The target is the U6 snRNA-associated Sm-like protein LSm3 from Hanseniaspora.

Target sequence: MSNNHTLDKKKNDLVPLDTLRLNLDMPVTVKLRDCRELRGTLQAFDNHCNLVLSDCVETVFKINDETDKIEILESNESEMLVVRGDNVLLLTT

Starting nanobody, numbered sequentially along the chain: QVQLVETGGGLVQPGGSLRLSCTASGFTSDIKFITWYRQAPGKQRELVAVINKKKSEANYTDSVRGRFTISRDNTKNMVYLQMNSLKPEDTAVYYCNVPKYRSWGQGTQVTVSS

This is the structural model for those sequences.
Amino acid sequence: MSNNHTLDKKKNDLVPLDTLRLNLDMPVTVKLRDCRELRGTLQAFDNHCNLVLSDCVETVFKINDETDKIEILESNESEMLVVRGDNVLLLTT
Amino acid sequence: QVQLVETGGGLVQPGGSLRLSCTASGFTSDIKFITWYRQAPGKQRELVAVINKKKSEANYTDSVRGRFTISRDNTKNMVYLQMNSLKPEDTAVYYCNVPKYRSWGQGTQVTVSS
């Protein structure tokens, strides 16, 4: 039975540098402040939590003005992305 | 074990250009990504650019996108950072690194001064 310790990130937790270090070369999911989610492999980071992700799938969300539901606006693939640390809300593995 | 040596730094005026070189030696066959970092006085190291060794694909932090170009010569185990339109805020020691090895060279100093 998989437990939730690696997937359960509180909304108000900071992304600690030790967590990033432990997940180098591993798949991660990154939730961003601007209604995007990235899935990819963590290849690098810095002390500002800027990230390099490879083999990424980016999902862009929107809120439907008529239903107030969250809908997928688009999904994009990228070989390599640099993510601004100040845009990161949550990282899960 | 991999050693990375940075060269090509110097003093330039704002708007000028420099090309940095990163020479890799040792066991390099497992390297997928080579990353440039920089460290300004009193600040922590920050990402600048990254290149995929296999596909020569590159990406950049927003502060340098459009001004810096990272490239690689696979036959010489070298990576370059072409820096154009340099600004005073680009003043730093520049390092190349393979993040999972966590060893740092001496770096090369870039100074942009009016």

All structures and binding outcomes described here are computed rather than measured.

## Variant 1: N59M

Binder N59, in CDR2, rests against target V82. With methionine there, the variant underperforms the starting sequence in silico. It cannot be docked with confidence, so no contacts are available to explain the decline.

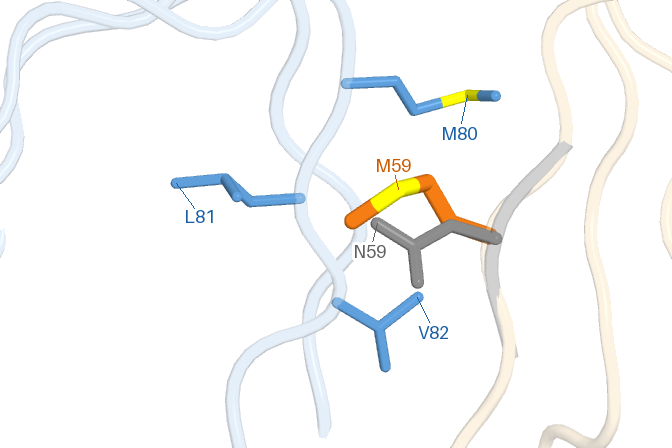
N59M laid onto the earlier pose near target M80, L81 and V82, with the old side chain gray, the new one orange and target residues blue. These views use one predicted model apiece and draw its polar contacts as dashes; the description keeps to bonds found in a majority of the models.

## Variant 2: I51L/P99I

Binder I51 in CDR2 grazes target M80, while P99 in CDR3 lies against target A44. The double substitution scores below the parent sequence. Its placement on the target is uncertain, and the effects of the two changes cannot be separated.

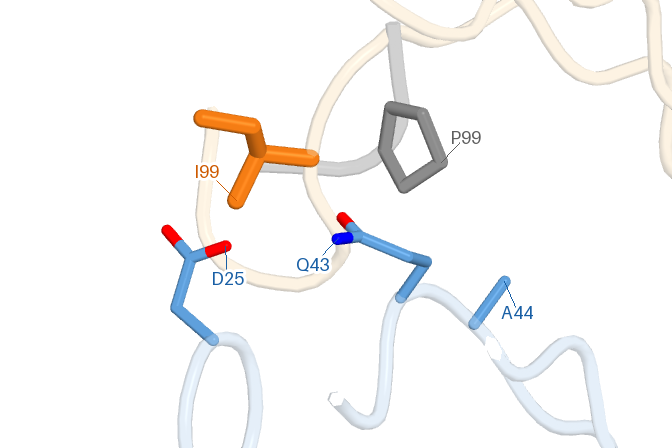
P99I with target D25, Q43 and A44.

## Variant 3: I51M

Methionine replaces binder I51, which has only marginal contact with target M80. Predicted binding is essentially unchanged, and the parent sequence is kept. M51 makes no consistent contact, suggesting that this side chain contributes little directly. Elsewhere, binder P99 reaches target L24, and binder E57 stops resting on target E79.

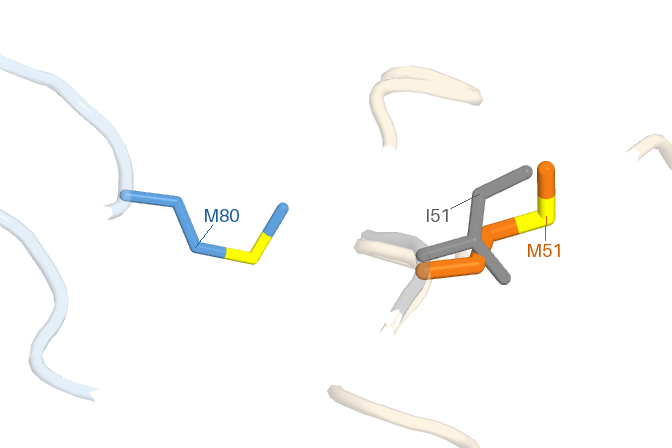
I51M with target M80.

## Variant 4: N52E

Binder N52, in CDR2, also brushes target M80. The glutamate variant is predicted to bind more tightly and becomes the parent sequence. E52 is just as peripheral, but binder K100 gains a salt bridge to target D25, and binder E57 no longer presses against the like-charged target E79. The benefit may be indirect, as the local contacts do not explain it.

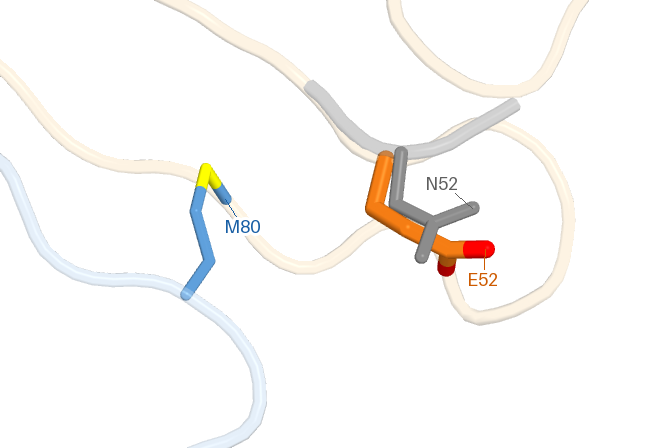
N52E with target M80.

## Variant 5: E57L

Binder E57, in CDR2, still holds its negative charge close to target E79. On substitution with leucine, the modelled interface improves, and the change is carried forward. L57 lies against E79, probably keeping useful contact while removing the repulsion between two carboxylates.

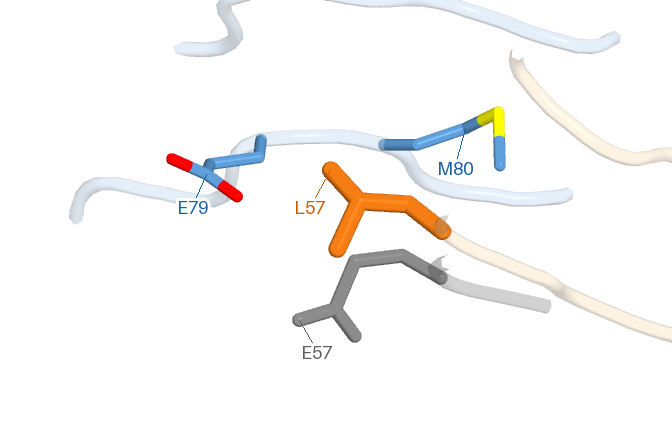
E57L with target E79 and M80.

## Variant 6: V50W

Binder V50, in CDR2, sits on a hydrophobic patch formed by target V52 and M80. The tryptophan variant scores far below the parent sequence. The nanobody adopts a different pose, with W50 against target M80 and V82. The indole ring is likely too bulky for the space that valine occupies.

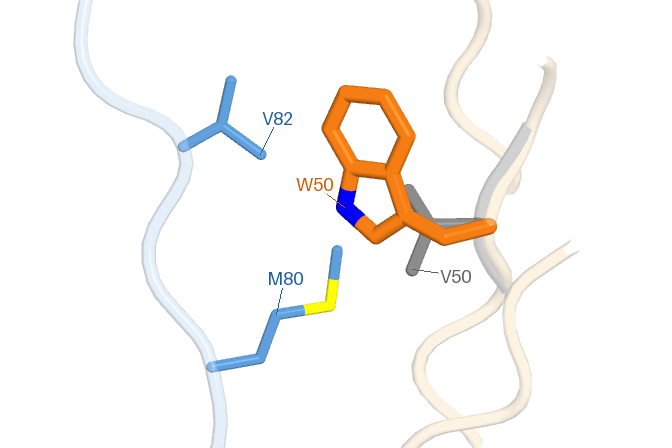
V50W with target M80 and V82, the old binder laid onto the new pose.

## Variant 7: P99F

Phenylalanine replaces binder P99, the CDR3 residue that contacts target A44. The modelled interaction gets weaker. F99 instead meets target L24, D25 and Q43, and the salt bridge from binder K100 to target D25 disappears. The large ring plausibly crowds out its neighbour's charge pairing.

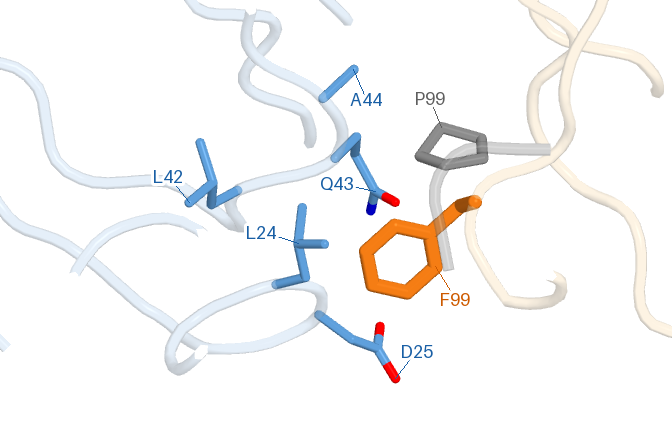
P99F with target L24, D25, L42, Q43 and A44.

## Variant 8: K55S

Binder K55, in CDR2, forms a salt bridge with target E79. The serine variant scores about level with the parent sequence and is not adopted. S55 has no lasting contact with the target, so this bridge appears dispensable, perhaps because water competes for both charges.

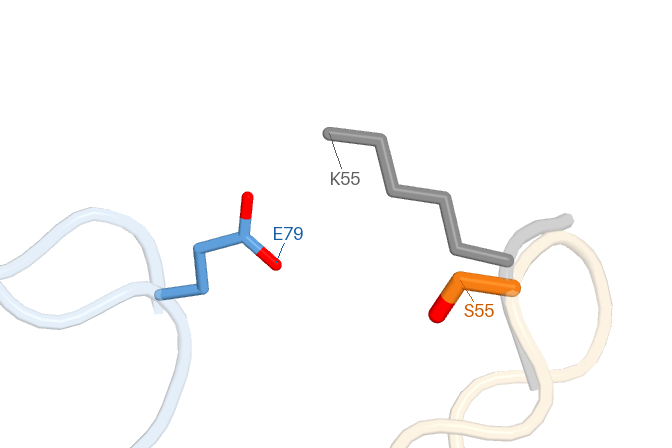
K55S with target E79.

## Variant 9: F33S/K100H

Binder F33 in CDR1 covers target Q43 and M80, and K100 in CDR3 forms the salt bridge to target D25. With both replaced, the modelled interface deteriorates sharply. S33 only skims Q43, while H100 hydrogen-bonds to D25 and the backbone of target L24. Binder P99 also loses target A44. The loss of either the aromatic surface or the charge pair could be responsible.

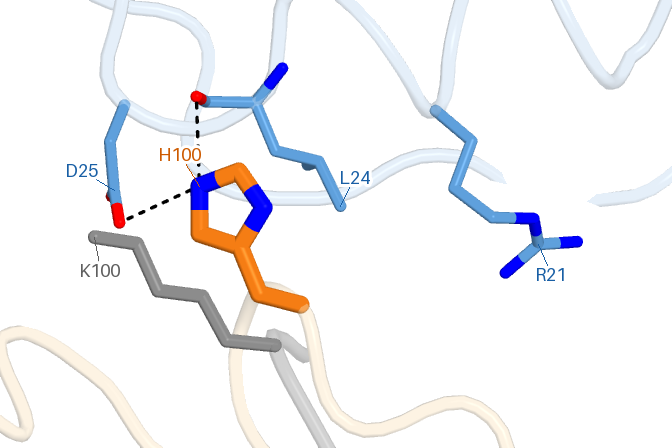
K100H with target R21, L24 and D25.

## Variant 10: P99N

Asparagine replaces binder P99, next to target A44. The variant performs much like the parent sequence in silico, and proline stays. N99 exchanges the A44 contact for a hydrogen bond to target Q43, suggesting that a compact polar residue can also fit here.

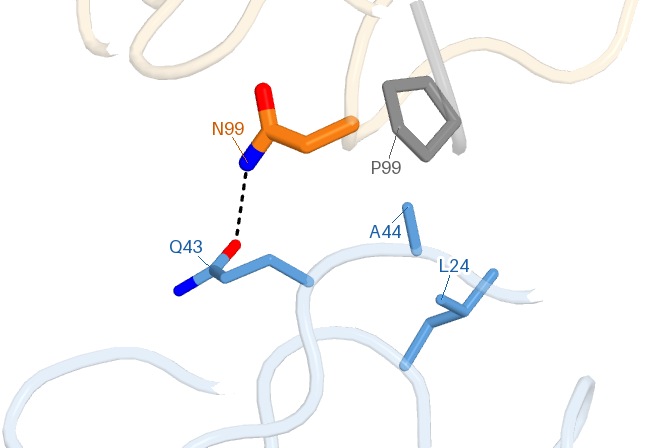
P99N with target L24, Q43 and A44.

## Variant 11: A58T/R102D

Binder A58 in CDR2 lightly touches target M80, and R102 in CDR3 has no persistent target contact. This variant outperforms the parent sequence in silico, and both substitutions are carried forward. T58 remains marginal, whereas D102 forms a salt bridge with R21 on a target helix. Presenting an acid to that arginine is a plausible source of the gain, although neither substitution is tested alone.

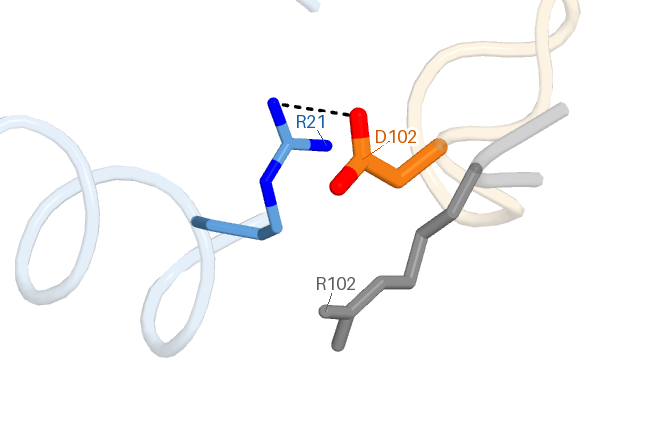
R102D with target R21.

## Variant 12: N59G/P99M

In the current parent sequence, binder N59 hydrogen-bonds to the backbone of target M80 and contacts target V82, while binder P99 rests on target Q43 and A44. The double variant is predicted to bind more weakly. G59, lacking a side chain, loses the hydrogen bond and scarcely reaches either residue. M99 extends across target A44, F45, D46 and V52. This variant cannot show which change is at fault.

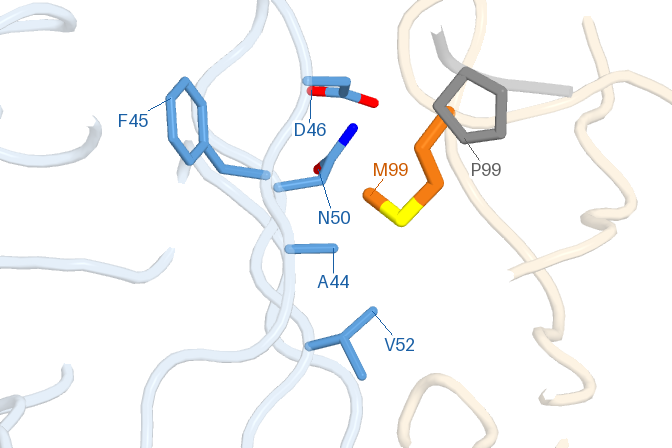
P99M with target A44, F45, D46, N50 and V52, the old binder laid onto the new pose.

## Variant 13: P99M

Here methionine replaces binder P99, beside target Q43 and A44, while N59 is retained. The modelled interaction gets much weaker, a larger drop than with N59G present. M99 again reaches target A44, F45, D46 and V52, and the pose shifts.

Binder framework residues Y37 and L47 lose their hydrogen bonds to the target F45 backbone and target D46, respectively, and binder Q44 leaves target N47. New contacts from binder F33 to target A44 and V52, and from Y37 to D46, do not compensate. The long side chain probably intrudes where the framework docks.

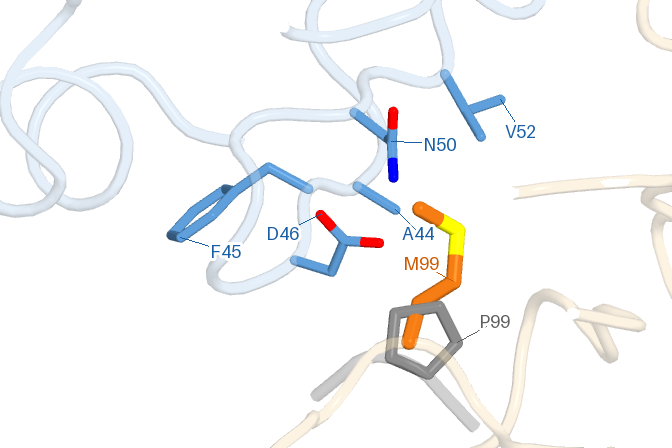
P99M alone with target A44, F45, D46, N50 and V52, the old binder laid onto the new pose.

## Variant 14: K100G

Binder K100 lies along target D25 and pairs with its charge. With glycine in its place, the variant underperforms by a wide margin in silico. G100 makes a backbone hydrogen bond to target R21, and binder K32 in CDR1 takes up a salt bridge with D25. Neither appears to replace the lysine at position 100, and glycine may also loosen CDR3.

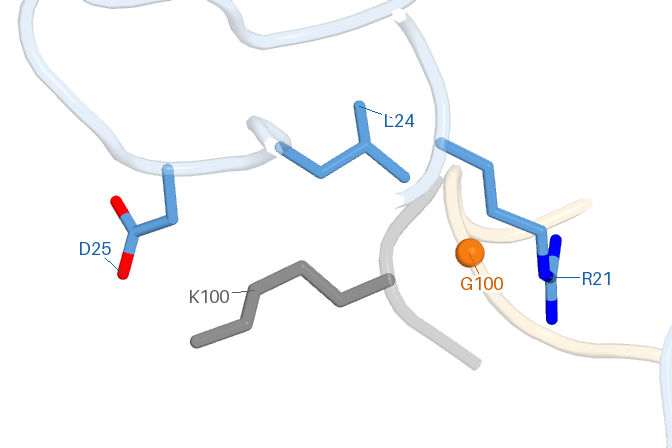
K100G with target R21, L24 and D25.

## Variant 15: V50W

Tryptophan again replaces binder V50 over target V52 and M80, now in the parent sequence carrying A58T/R102D. The variant is predicted to bind far more weakly. W50 spans target V52, M80 and V82, and binder L47 gains target F45 and N50, but binder N59 loses V82. As before, excess bulk is the likely cause, despite the added contacts.

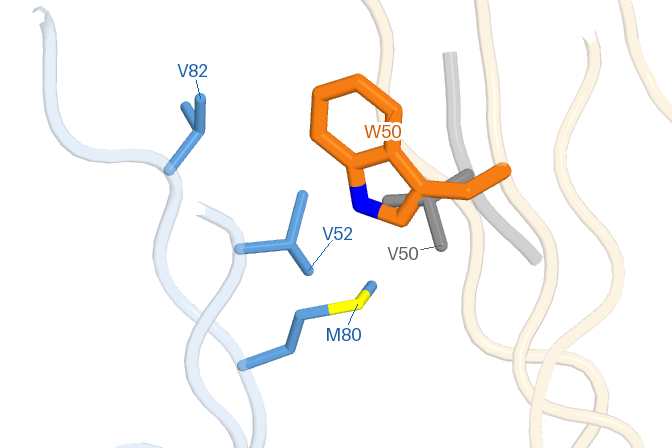
V50W with target V52, M80 and V82.

## Variant 16: V50A

Alanine replaces binder V50 on the same patch of target V52 and M80. The modelled interaction holds roughly steady, and valine is retained. A50 keeps V52 but loses M80, while binder K32 gains a salt bridge to target D25. The site seems to tolerate a smaller side chain much more readily than a large one.

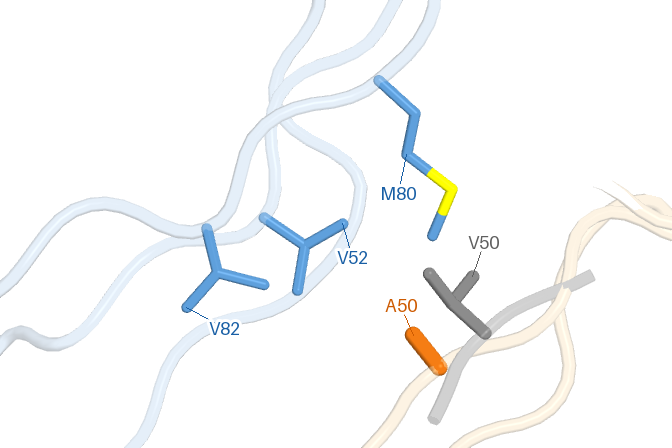
V50A with target V52, M80 and V82.

## Variant 17: L57V

Binder L57, which lies against target E79, is shortened to valine. Predicted binding is comparable, so leucine stays. V57 contacts target E79 and M80, and the bridge from binder K32 to target D25 appears again. The equivalence of leucine and valine suggests that avoiding a negative charge matters more here than exact shape.

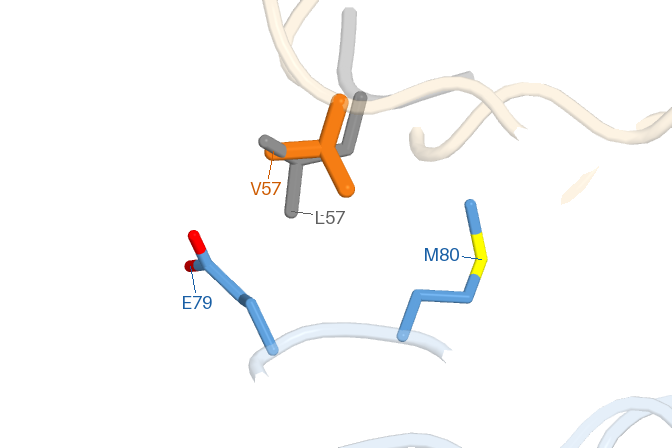
L57V with target E79 and M80.

## Variant 18: F33T

Threonine replaces binder F33, whose ring covers target Q43 and M80. The variant scores below the parent sequence. T33 hydrogen-bonds to Q43 but loses M80, and one polar bond probably cannot make up for the broad aromatic contact. This also suggests that F33S contributes to the decline of variant 9.

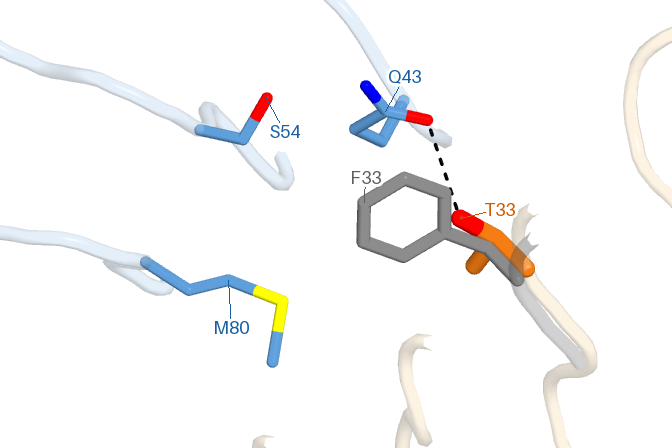
F33T with target Q43, S54 and M80.

## What the predictions favor

The best design is variant 11, which carries N52E/E57L/A58T/R102D relative to the start. It scores far above the starting nanobody, and its modelled interface is of moderate confidence.

Final sequence: QVQLVETGGGLVQPGGSLRLSCTASGFTSDIKFITWYRQAPGKQRELVAVIEKKKSLTNYTDSVRGRFTISRDNTKNMVYLQMNSLKPEDTAVYYCNVPKYDSWGQGTQVTVSS

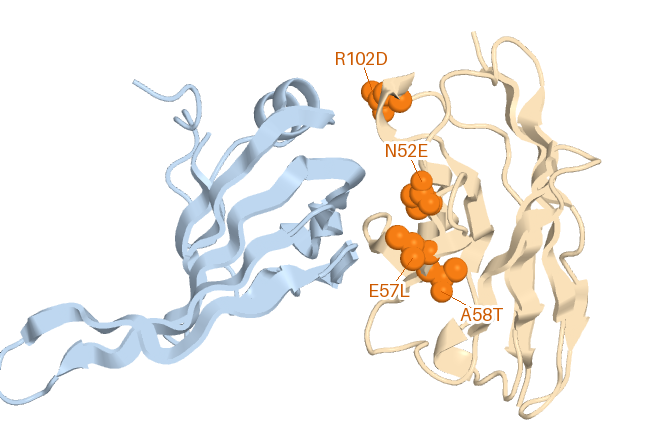
The final complex, with the target pale blue, the binder pale orange and the side chains that differ from the start as orange spheres.

The predictions favor a close fit against the target strands around Q43 to D46, V52 and M80 to V82. Binder F33 supplies an aromatic face for target Q43 and M80, and binder N59 offers a polar side chain to the M80 backbone. Positions 50 and 99 suit compact residues: valine or alanine at 50, and proline or asparagine at 99. In the binder framework, Y37, Q44 and L47 hold target F45 to N47, and D62 pairs with target R84, although none is tested by substitution.

Around this core, the favored binder presents a lysine at 100 to target D25 and an uncharged aliphatic residue at 57 to target E79. An aspartate at 102 probably helps by pairing with target R21. Glutamate at 52 is favored for unclear reasons, while the K55 salt bridge appears optional. The predictions argue against tryptophan at 50, large hydrophobic residues at 99, small polar residues at 33, methionine at 59, glycine at 100 and an acid at 57. Extra contacts bring no predicted benefit when they displace existing ones.